User: The target is an S24 family peptidase from Phyllobacteriaceae, possibly just one domain of it, and the binder is a nanobody. How does the starting design sit on it?

Target sequence: MKPDSRRDTSNQVAIPRYAIHASAGGGAVVLSEEVEDYFTVSPDWLGRYLPRGARAGIIEARGDSMEPTIADGDILILNFSIDSSAVNDGGVFVISVDGVLLVKRLQVTVDGHILIRSDNDLYEQEKVTREFADERITVHAKVVWSGGPIRRR

Starting design: QVQLQESGGGSVQAGGSLRLSCVASGSIRSIDMMDWYRQAPGKQRELVAGINFFFFTHYGDFVKGRFTISRDNAKNTVYLQMDSLKPEDTAVYYCAAYKLGIGKPNTQYWGHGTQVTVSS

Computed backbone of the complex, before any changes:
Amino acid sequence: MKPDSRRDTSNQVAIPRYAIHASAGGGAVVLSEEVEDYFTVSPDWLGRYLPRGARAGIIEARGDSMEPTIADGDILILNFSIDSSAVNDGGVFVISVDGVLLVKRLQVTVDGHILIRSDNDLYEQEKVTREFADERITVHAKVVWSGGPIRRR
Amino acid sequence: QVQLQESGGGSVQAGGSLRLSCVASGSIRSIDMMDWYRQAPGKQRELVAGINFFFFTHYGDFVKGRFTISRDNAKNTVYLQMDSLKPEDTAVYYCAAYKLGIGKPNTQYWGHGTQVTVSS
């Protein structure tokens, strides 16, 4: 069955979940073509977070660098149908830096540089030039929703 | 700075199969989405299939389950398996790669194309 987050035959939308773990603090990436499950939601609920027709997917967060925004093990709903303006608006993104998959907050500064931030203030932020970003960073998706069990402290 | 090279085109009878390959080289670390497009004589170029870095796929409506896109990230290669081919599938097939622009327009790179001919 091919993933297609935009339509099914019911009045619900099925979002594929892949066996992919994006690091919130640096770490391992597990890539698999196998769809593990589907996350079924109403179109109205999903529309609060995604434009109609946007391609979506689900991955699991690993690490603590985006706490308290994203906890280890949280499910992330991703919008894969973003354009260049998405980063200008700011937000949390799934990116690759030199092949390492990360979940970070991005912001374009007025001087055209890119801030790469961890929401956990125990982690350093990075400011990189546009040239560095063009060569070594890929923006894959915007995180539009995150959730998991009630916080575990 | 990204170069795309297609292969696997050729002639086949209706009902047959072909497998296209596209190898990406150059500054490929920043590439997320890779697509196949096709253009028949006298028609506009149209999307056949796309696949992103996470293997999320999408297909043009005319595909109707006959084609399968896949991707080998280690080889920087995307494939298009085309089954149950019809004469209407005759076209030049182009590989494309897509980079999201950060603070600038998106960049799309194109291969040279490979001819697929389906005879009845």

Reply: All structures and binding effects here are computed predictions, not experimental findings. Numbering runs sequentially along each chain, without an antibody scheme.

In CDR1, Arg29 forms a salt bridge with target Asp98, and Asp32 hydrogen-bonds to target His140. CDR2 lays Phe53 through Phe56 across a surface that includes target Tyr18, Phe80, Leu101 and His140. In CDR3, Leu100 and Ile102 meet a hydrophobic patch around target Val139, while Lys99 and Lys104 engage target Asp134.

User: Is p.Phe54Ile/p.Leu100Ser an improvement on the start?

Reply: Yes, a predicted improvement, so it becomes the parent, the best design so far. Ile54 keeps target Leu101 and His140 but gives up Ile20, Phe80 and Val94. Ser100 trades leucine's packing for a hydrogen bond to target Ser84, and binder Ile102 gains contacts with target Ala133 and Asp134. Neither mutation can be credited alone.

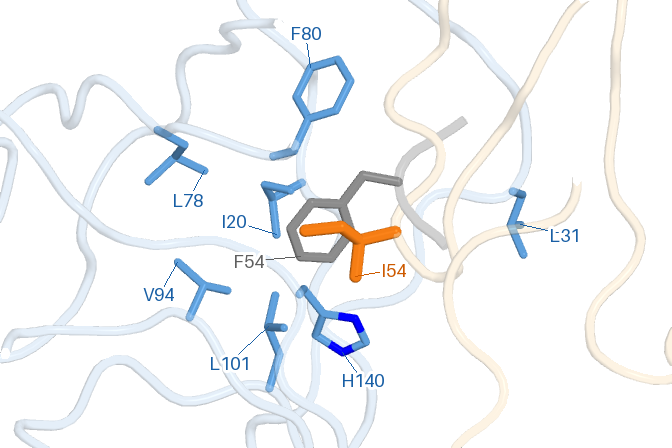
The p.Phe54Ile site near target Phe80, Leu101 and His140, with the old side chain gray, the new one orange and target residues blue. Throughout, dashed lines are the polar contacts of just the one model drawn; the text follows the consensus of the predictions, so the two can differ.

User: How should p.Lys104Leu rank against this parent?

Reply: Below it, by prediction. Lys104 has a backbone hydrogen bond with target Ser85, whereas leucine only grazes target Ser84 and Asp134. Binder Asn106 also loses its bond to Ser84. This charged edge probably suits a long polar side chain, even with target Arg130 nearby.

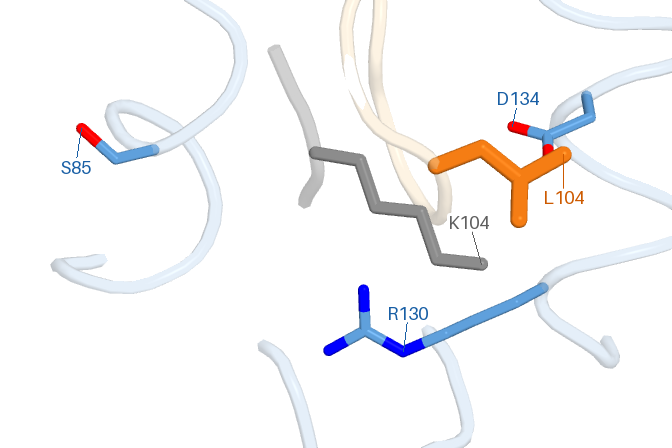
The p.Lys104Leu site with target Ser85, Arg130 and Asp134.

User: Imagine the parent with only p.Ser100Ile. How would its affinity compare?

Reply: Predicted affinity is higher, and this is the new parent. Isoleucine gives up the bond to target Ser84 but nestles against Ile82, Asp83 and Val139, and binder Lys99 regains target Asp134. Covering nonpolar surface seems worth more here than serine's hydrogen bond.

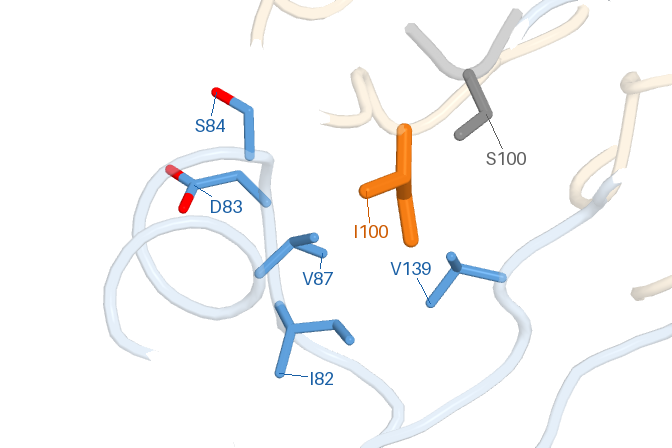
The p.Ser100Ile site with target Ile82, Asp83, Ser84 and Val139.

User: Would p.Asn52Gly/p.Phe56Ile make the binder better?

Reply: Probably not; it looks worse in the model. Glycine loses Asn52's slight contact with target Phe80 and His140. Phe56 spans target Tyr18, Ile20, Gly57, Ile59 and Phe80, while isoleucine reaches only Tyr18 and Phe80. Binder Asp32 also lets go of His140. Reduced coverage may matter, though either mutation could be responsible.

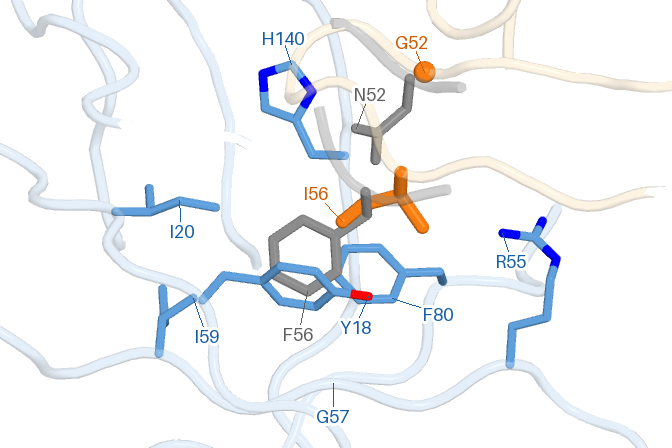
The p.Asn52Gly/p.Phe56Ile sites with target Tyr18, Ile59, Phe80 and His140.

User: Does p.Phe56Pro/p.Asn106Asp improve on the parent?

Reply: No, it is predicted to be on par, so the parent stays. Pro56 touches only target Tyr18 and Glu33, but the binder repositions and its Phe55 reaches target Ile20 and Leu78. Asp106 keeps asparagine's contacts and adds a hydrogen bond to target Ser84, despite the negative Asp83 nearby. These gains may offset the missing ring.

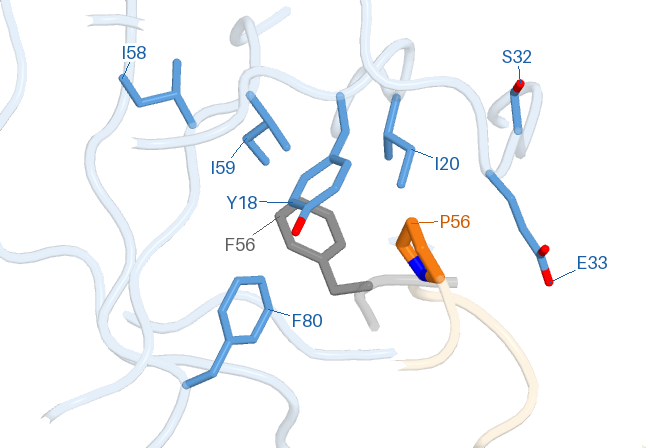
The p.Phe56Pro site with target Tyr18, Ile20, Glu33 and Phe80.

User: Where does p.Ile31Ser/p.Phe53His rank?

Reply: Far below the parent in the predictions. Ser31 gains a hydrogen bond to target Thr138, which isoleucine only brushed, but His53 loses the phenyl ring's close fit against target His140. Binder Arg29 and Ser30 also lose bonds to target Thr138 and Asp134. Making both positions polar may unsettle CDR1.

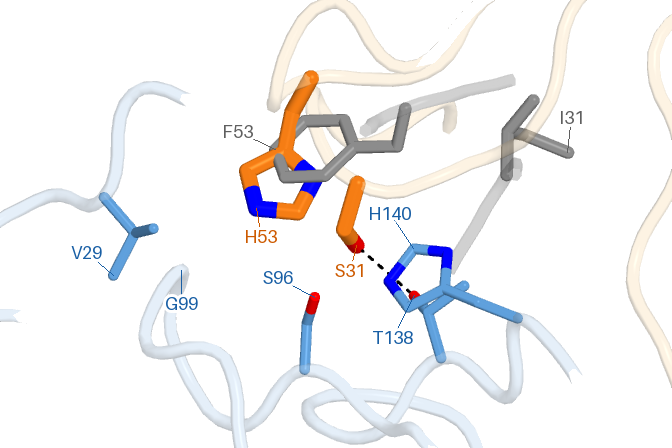
The p.Ile31Ser/p.Phe53His sites with target Ser96, Thr138 and His140.

User: Suppose the only mutation is p.Phe56Pro. What happens to affinity?

Reply: Predicted affinity is far lower. The model cannot place this binder reliably, so there are no new contacts to read. Proline removes the ring lying between target Tyr18 and Phe80 and constrains the backbone. The earlier tie suggests that Asp106 compensates, although the contacts do not establish how.

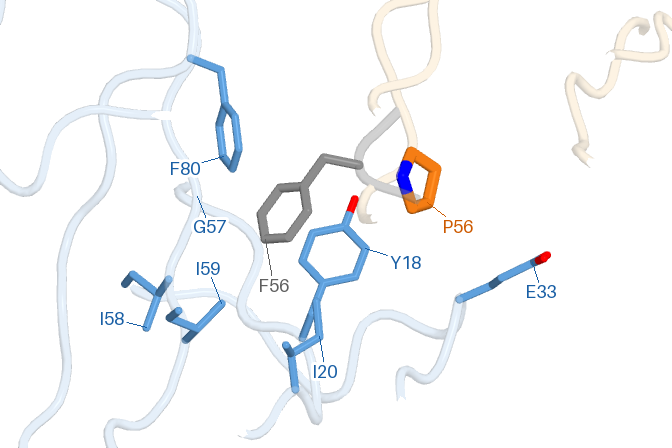
The p.Phe56Pro variant laid onto the parent's pose, with target Tyr18, Ile59 and Phe80.

User: Would p.Arg29Tyr/p.Lys99Tyr help?

Reply: Probably not; it is modelled as far worse. Tyr29 rests against target Asp98, Glu135 and Arg136 but loses the backbone bond to Thr138. Tyr99 gives up lysine's salt bridge and hydrogen bond with target Asp134. Removing positive charge beside acidic residues is a plausible, unisolated cause.

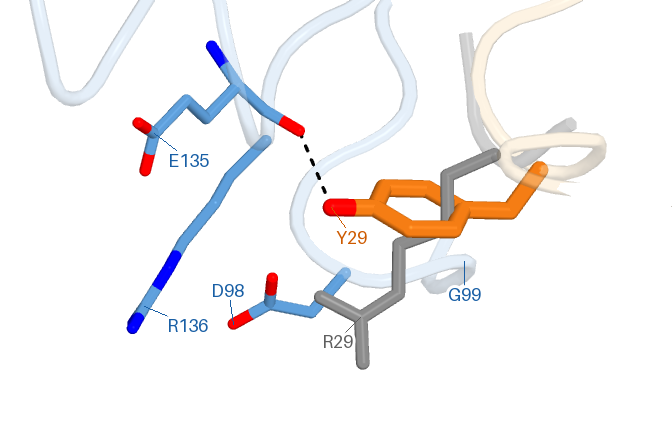
The p.Arg29Tyr site, with the old binder laid onto the new pose, beside target Asp98, Glu135 and Arg136.

User: Is p.Asp32Asn/p.His58Asn an improvement?

Reply: No, it is a predicted step backward. Asp32 lies against target Thr138 and His140 and hydrogen-bonds to the latter; Asn32 bonds to the Val139 backbone instead. Asn58 keeps histidine's contact with target Arg55 and adds a hydrogen bond. The new bonds apparently do not repay what the pair removes.

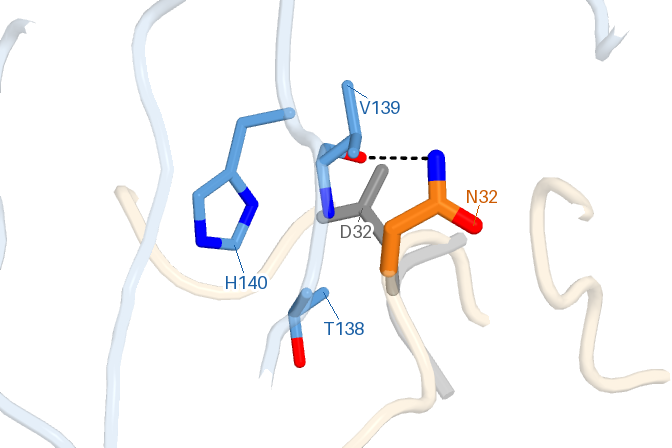
The p.Asp32Asn site with target Thr138, Val139 and His140.

User: How should p.Lys104Arg be ranked?

Reply: Level with the parent by prediction, so it is not carried forward at this point. Arginine preserves the salt bridge to target Asp134 and adds one to Glu131, but it also lies against the positive Arg130. Attraction and repulsion may roughly cancel.

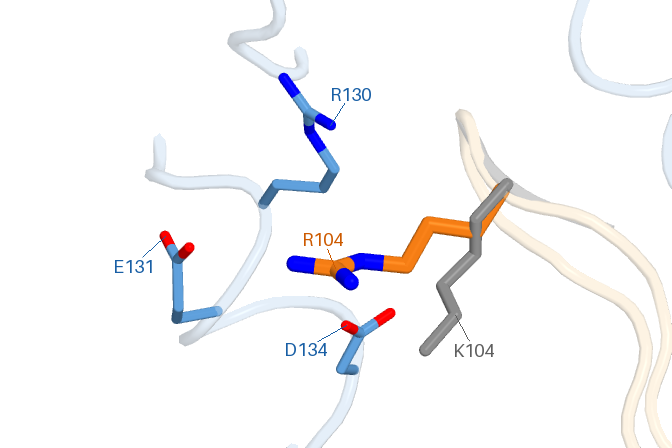
The p.Lys104Arg site with target Arg130, Glu131 and Asp134.

User: Imagine p.Gly103Leu. How would affinity compare?

Reply: It is expected to be lower. Gly103 makes backbone hydrogen bonds to target Asn88 and Arg130. Leucine keeps only the Asn88 bond, and although it touches target Val108, Gly112 and Arg130, binder Ile102 loses target Ala133 and Ile137. The added bulk seems to unseat its neighbour.

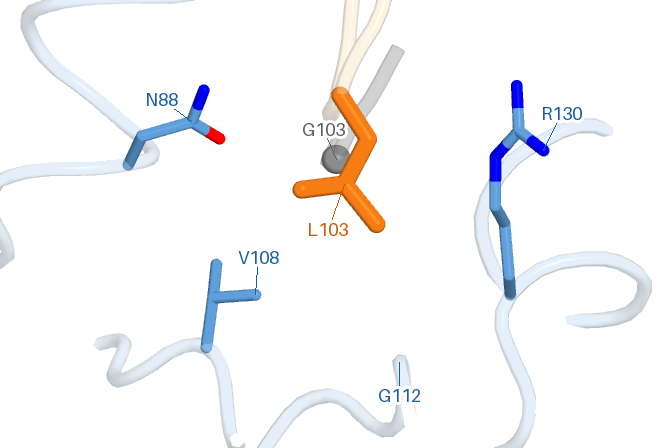
The p.Gly103Leu site with target Asn88, Val108, Gly112 and Arg130.

User: Would p.Asp32Leu/p.Ile102Val be better?

Reply: Probably not; the prediction is far worse, with no dependable binding arrangement. Leucine's side chain cannot make Asp32's hydrogen bond to target His140. Valine shortens a side chain that sits in a pocket of target Val87, Ile114, Ala133, Ile137 and Val139. Either loss could matter.

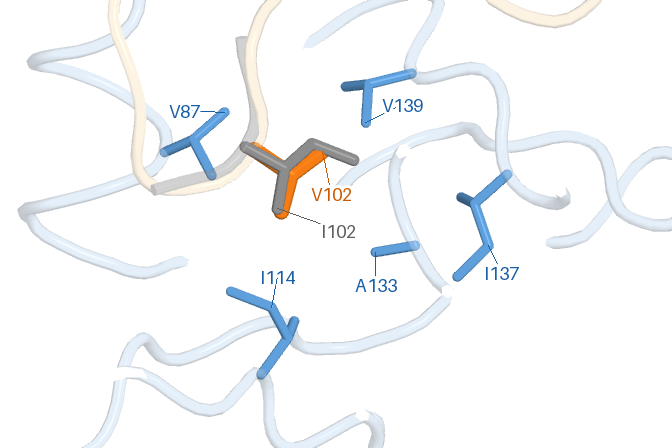
The p.Ile102Val site with target Val87, Ile114, Ile137 and Val139.

User: Is p.Ser30Thr/p.Lys104Arg an improvement?

Reply: Yes, a predicted improvement, and it becomes the parent. Thr30 keeps serine's bond to the target Asp134 backbone, drops the one to Ile137, and fits against Glu135, Arg136 and Ile137. Arg104 retains the Asp134 salt bridge. Since arginine alone was neutral, threonine's extra methyl group likely supplies the gain, perhaps with arginine's help.

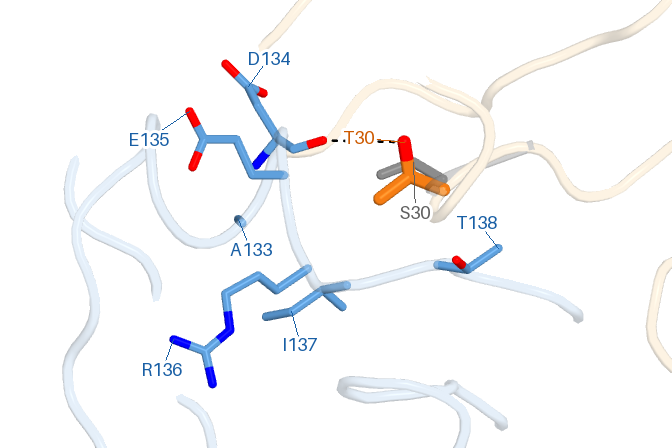
The p.Ser30Thr site with target Asp134, Glu135, Arg136 and Ile137.

User: How does p.Phe53Ala/p.Phe56Pro rank against this parent?

Reply: Below it, in the model. Ala53 no longer reaches target His140, and Pro56 keeps Tyr18 and gains Glu33 but loses Gly57, Ile59 and Phe80. The binder moves, bringing its Phe55 to target Ile20 and Leu78, while its Thr30 loses target Asp134 and Glu135. The rearrangement seems insufficient to replace both rings.

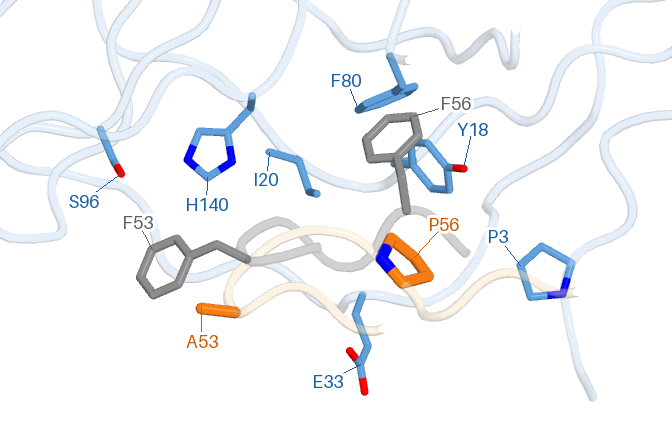
The p.Phe53Ala/p.Phe56Pro sites with target Tyr18, Glu33, Phe80 and His140.

User: Suppose the parent carries p.Asn52Leu/p.Asn106Ser. What of its affinity?

Reply: Computed affinity is far lower, and no trustworthy complex emerges. In the parent, Asn52 touches target Phe80, while Asn106 lies against target Asp83 and Ser84 and bonds to the Ser84 backbone. Serine may be too short for that role, but no contacts are available to confirm it.

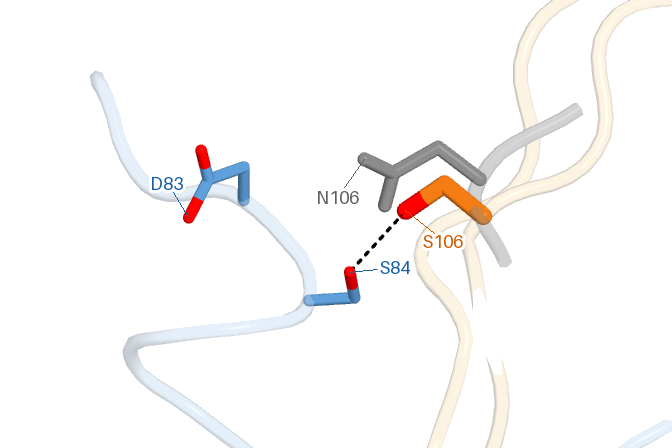
The p.Asn106Ser site with target Asp83 and Ser84.

User: Would p.Asp32Asn/p.Asn52Leu make it better?

Reply: Probably not; predicted binding looks unchanged, and the parent stays. Asn32 again swaps target His140 and Thr138 for the Val139 backbone, and Leu52 only skims target Phe80. Binder Phe53 loses target His140, while Phe55 gains target Tyr18. Both mutations are thus tolerated in this pairing, which casts some suspicion on Asn58 and Ser106 in the earlier designs.

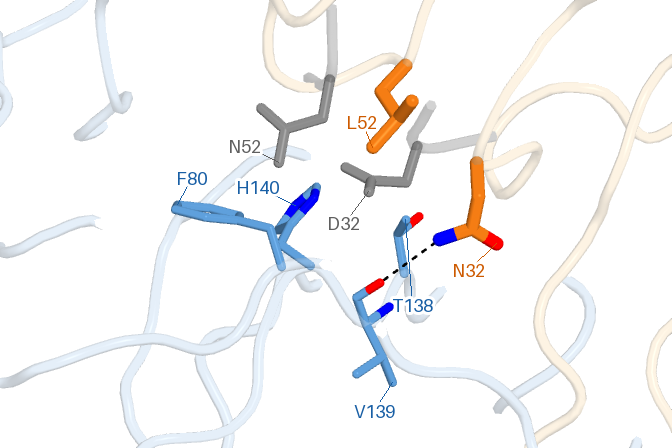
The p.Asp32Asn/p.Asn52Leu sites with target Phe80, Val139 and His140.

User: Does p.Phe56Pro/p.Ile102Phe improve on the parent?

Reply: No, it is a large predicted step backward. Pro56 again contacts only target Tyr18 and Glu33. Phe102 keeps most of isoleucine's pocket and gains a backbone bond to target Arg130 but loses Val87, and binder Asp32 leaves target His140. Proline alone was very costly in an earlier parent, so phenylalanine's share is unclear.

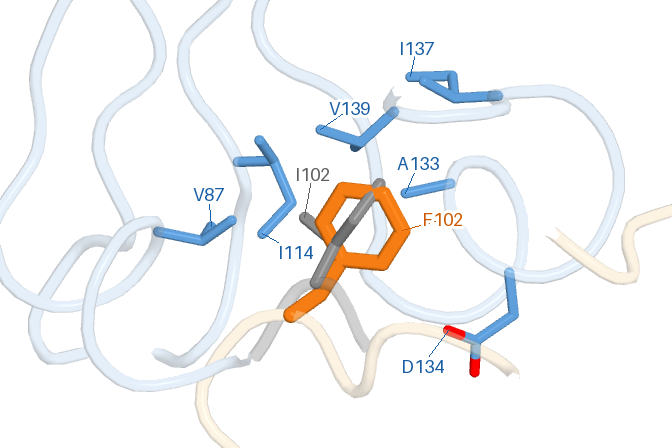
The p.Ile102Phe site with target Val87, Ile114, Ile137 and Val139.

User: How should p.Ile102Trp be ranked?

Reply: Far below the parent, by prediction. Tryptophan keeps all of isoleucine's partners and adds target Leu106, Arg130 and Asp134. Yet binder Asp32 loses target His140, and Phe55 loses target Val30. The large ring probably cannot fit without disturbing the other loops, so wider local contact need not mean a better interface.

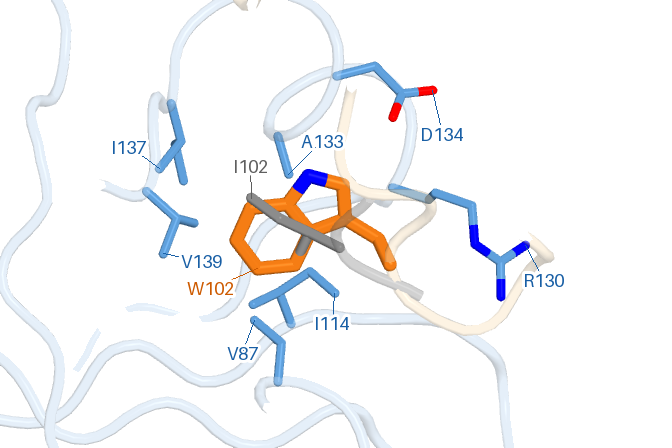
The p.Ile102Trp site with target Val87, Ile114, Arg130 and Val139.

User: Which design is best overall, and what does this target want?

Reply: The best carries p.Ser30Thr/p.Phe54Ile/p.Leu100Ile/p.Lys104Arg relative to the start. It is predicted to bind far better, with moderate confidence in the modelled interface.

Final design: QVQLQESGGGSVQAGGSLRLSCVASGSIRTIDMMDWYRQAPGKQRELVAGINFIFFTHYGDFVKGRFTISRDNAKNTVYLQMDSLKPEDTAVYYCAAYKIGIGRPNTQYWGHGTQVTVSS

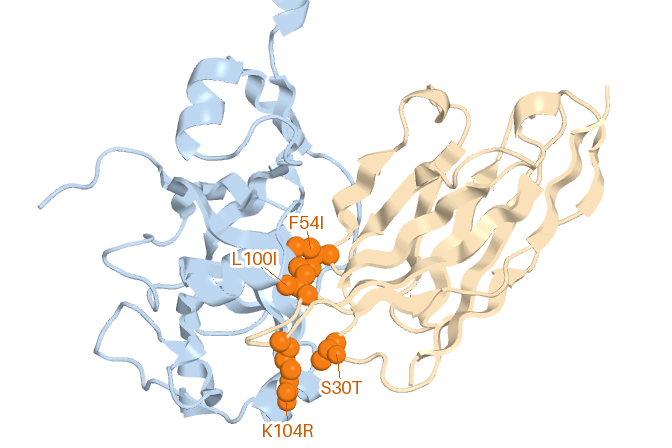
The whole final complex, with the target pale blue, the binder pale orange and side chains that differ from the start as orange spheres.

In CDR3, the predictions favor medium-sized aliphatic side chains: Ile100 against target Ile82 and Val139, and Ile102 in the pocket lined by target Val87, Ile114 and Ile137. They favor glycine at binder position 103, lysine or arginine at 104 beside target Asp134 and, less certainly, Lys99 and a residue at 106 that can bond to target Ser84.

In CDR2, they favor an aromatic ring at position 56 between target Tyr18 and Phe80, and probably Phe53 against target His140, while isoleucine suffices at 54. In CDR1, they favor Thr30 along target Asp134 to Ile137 and a hydrogen-bonding side chain at 32, near target Val139 and His140.

They argue against tryptophan at binder position 102, leucine at 103 or 104, and proline at 56 without a compensating mutation. Extra hydrogen bonds or bulk appear worthwhile only when the neighbouring contacts stay seated.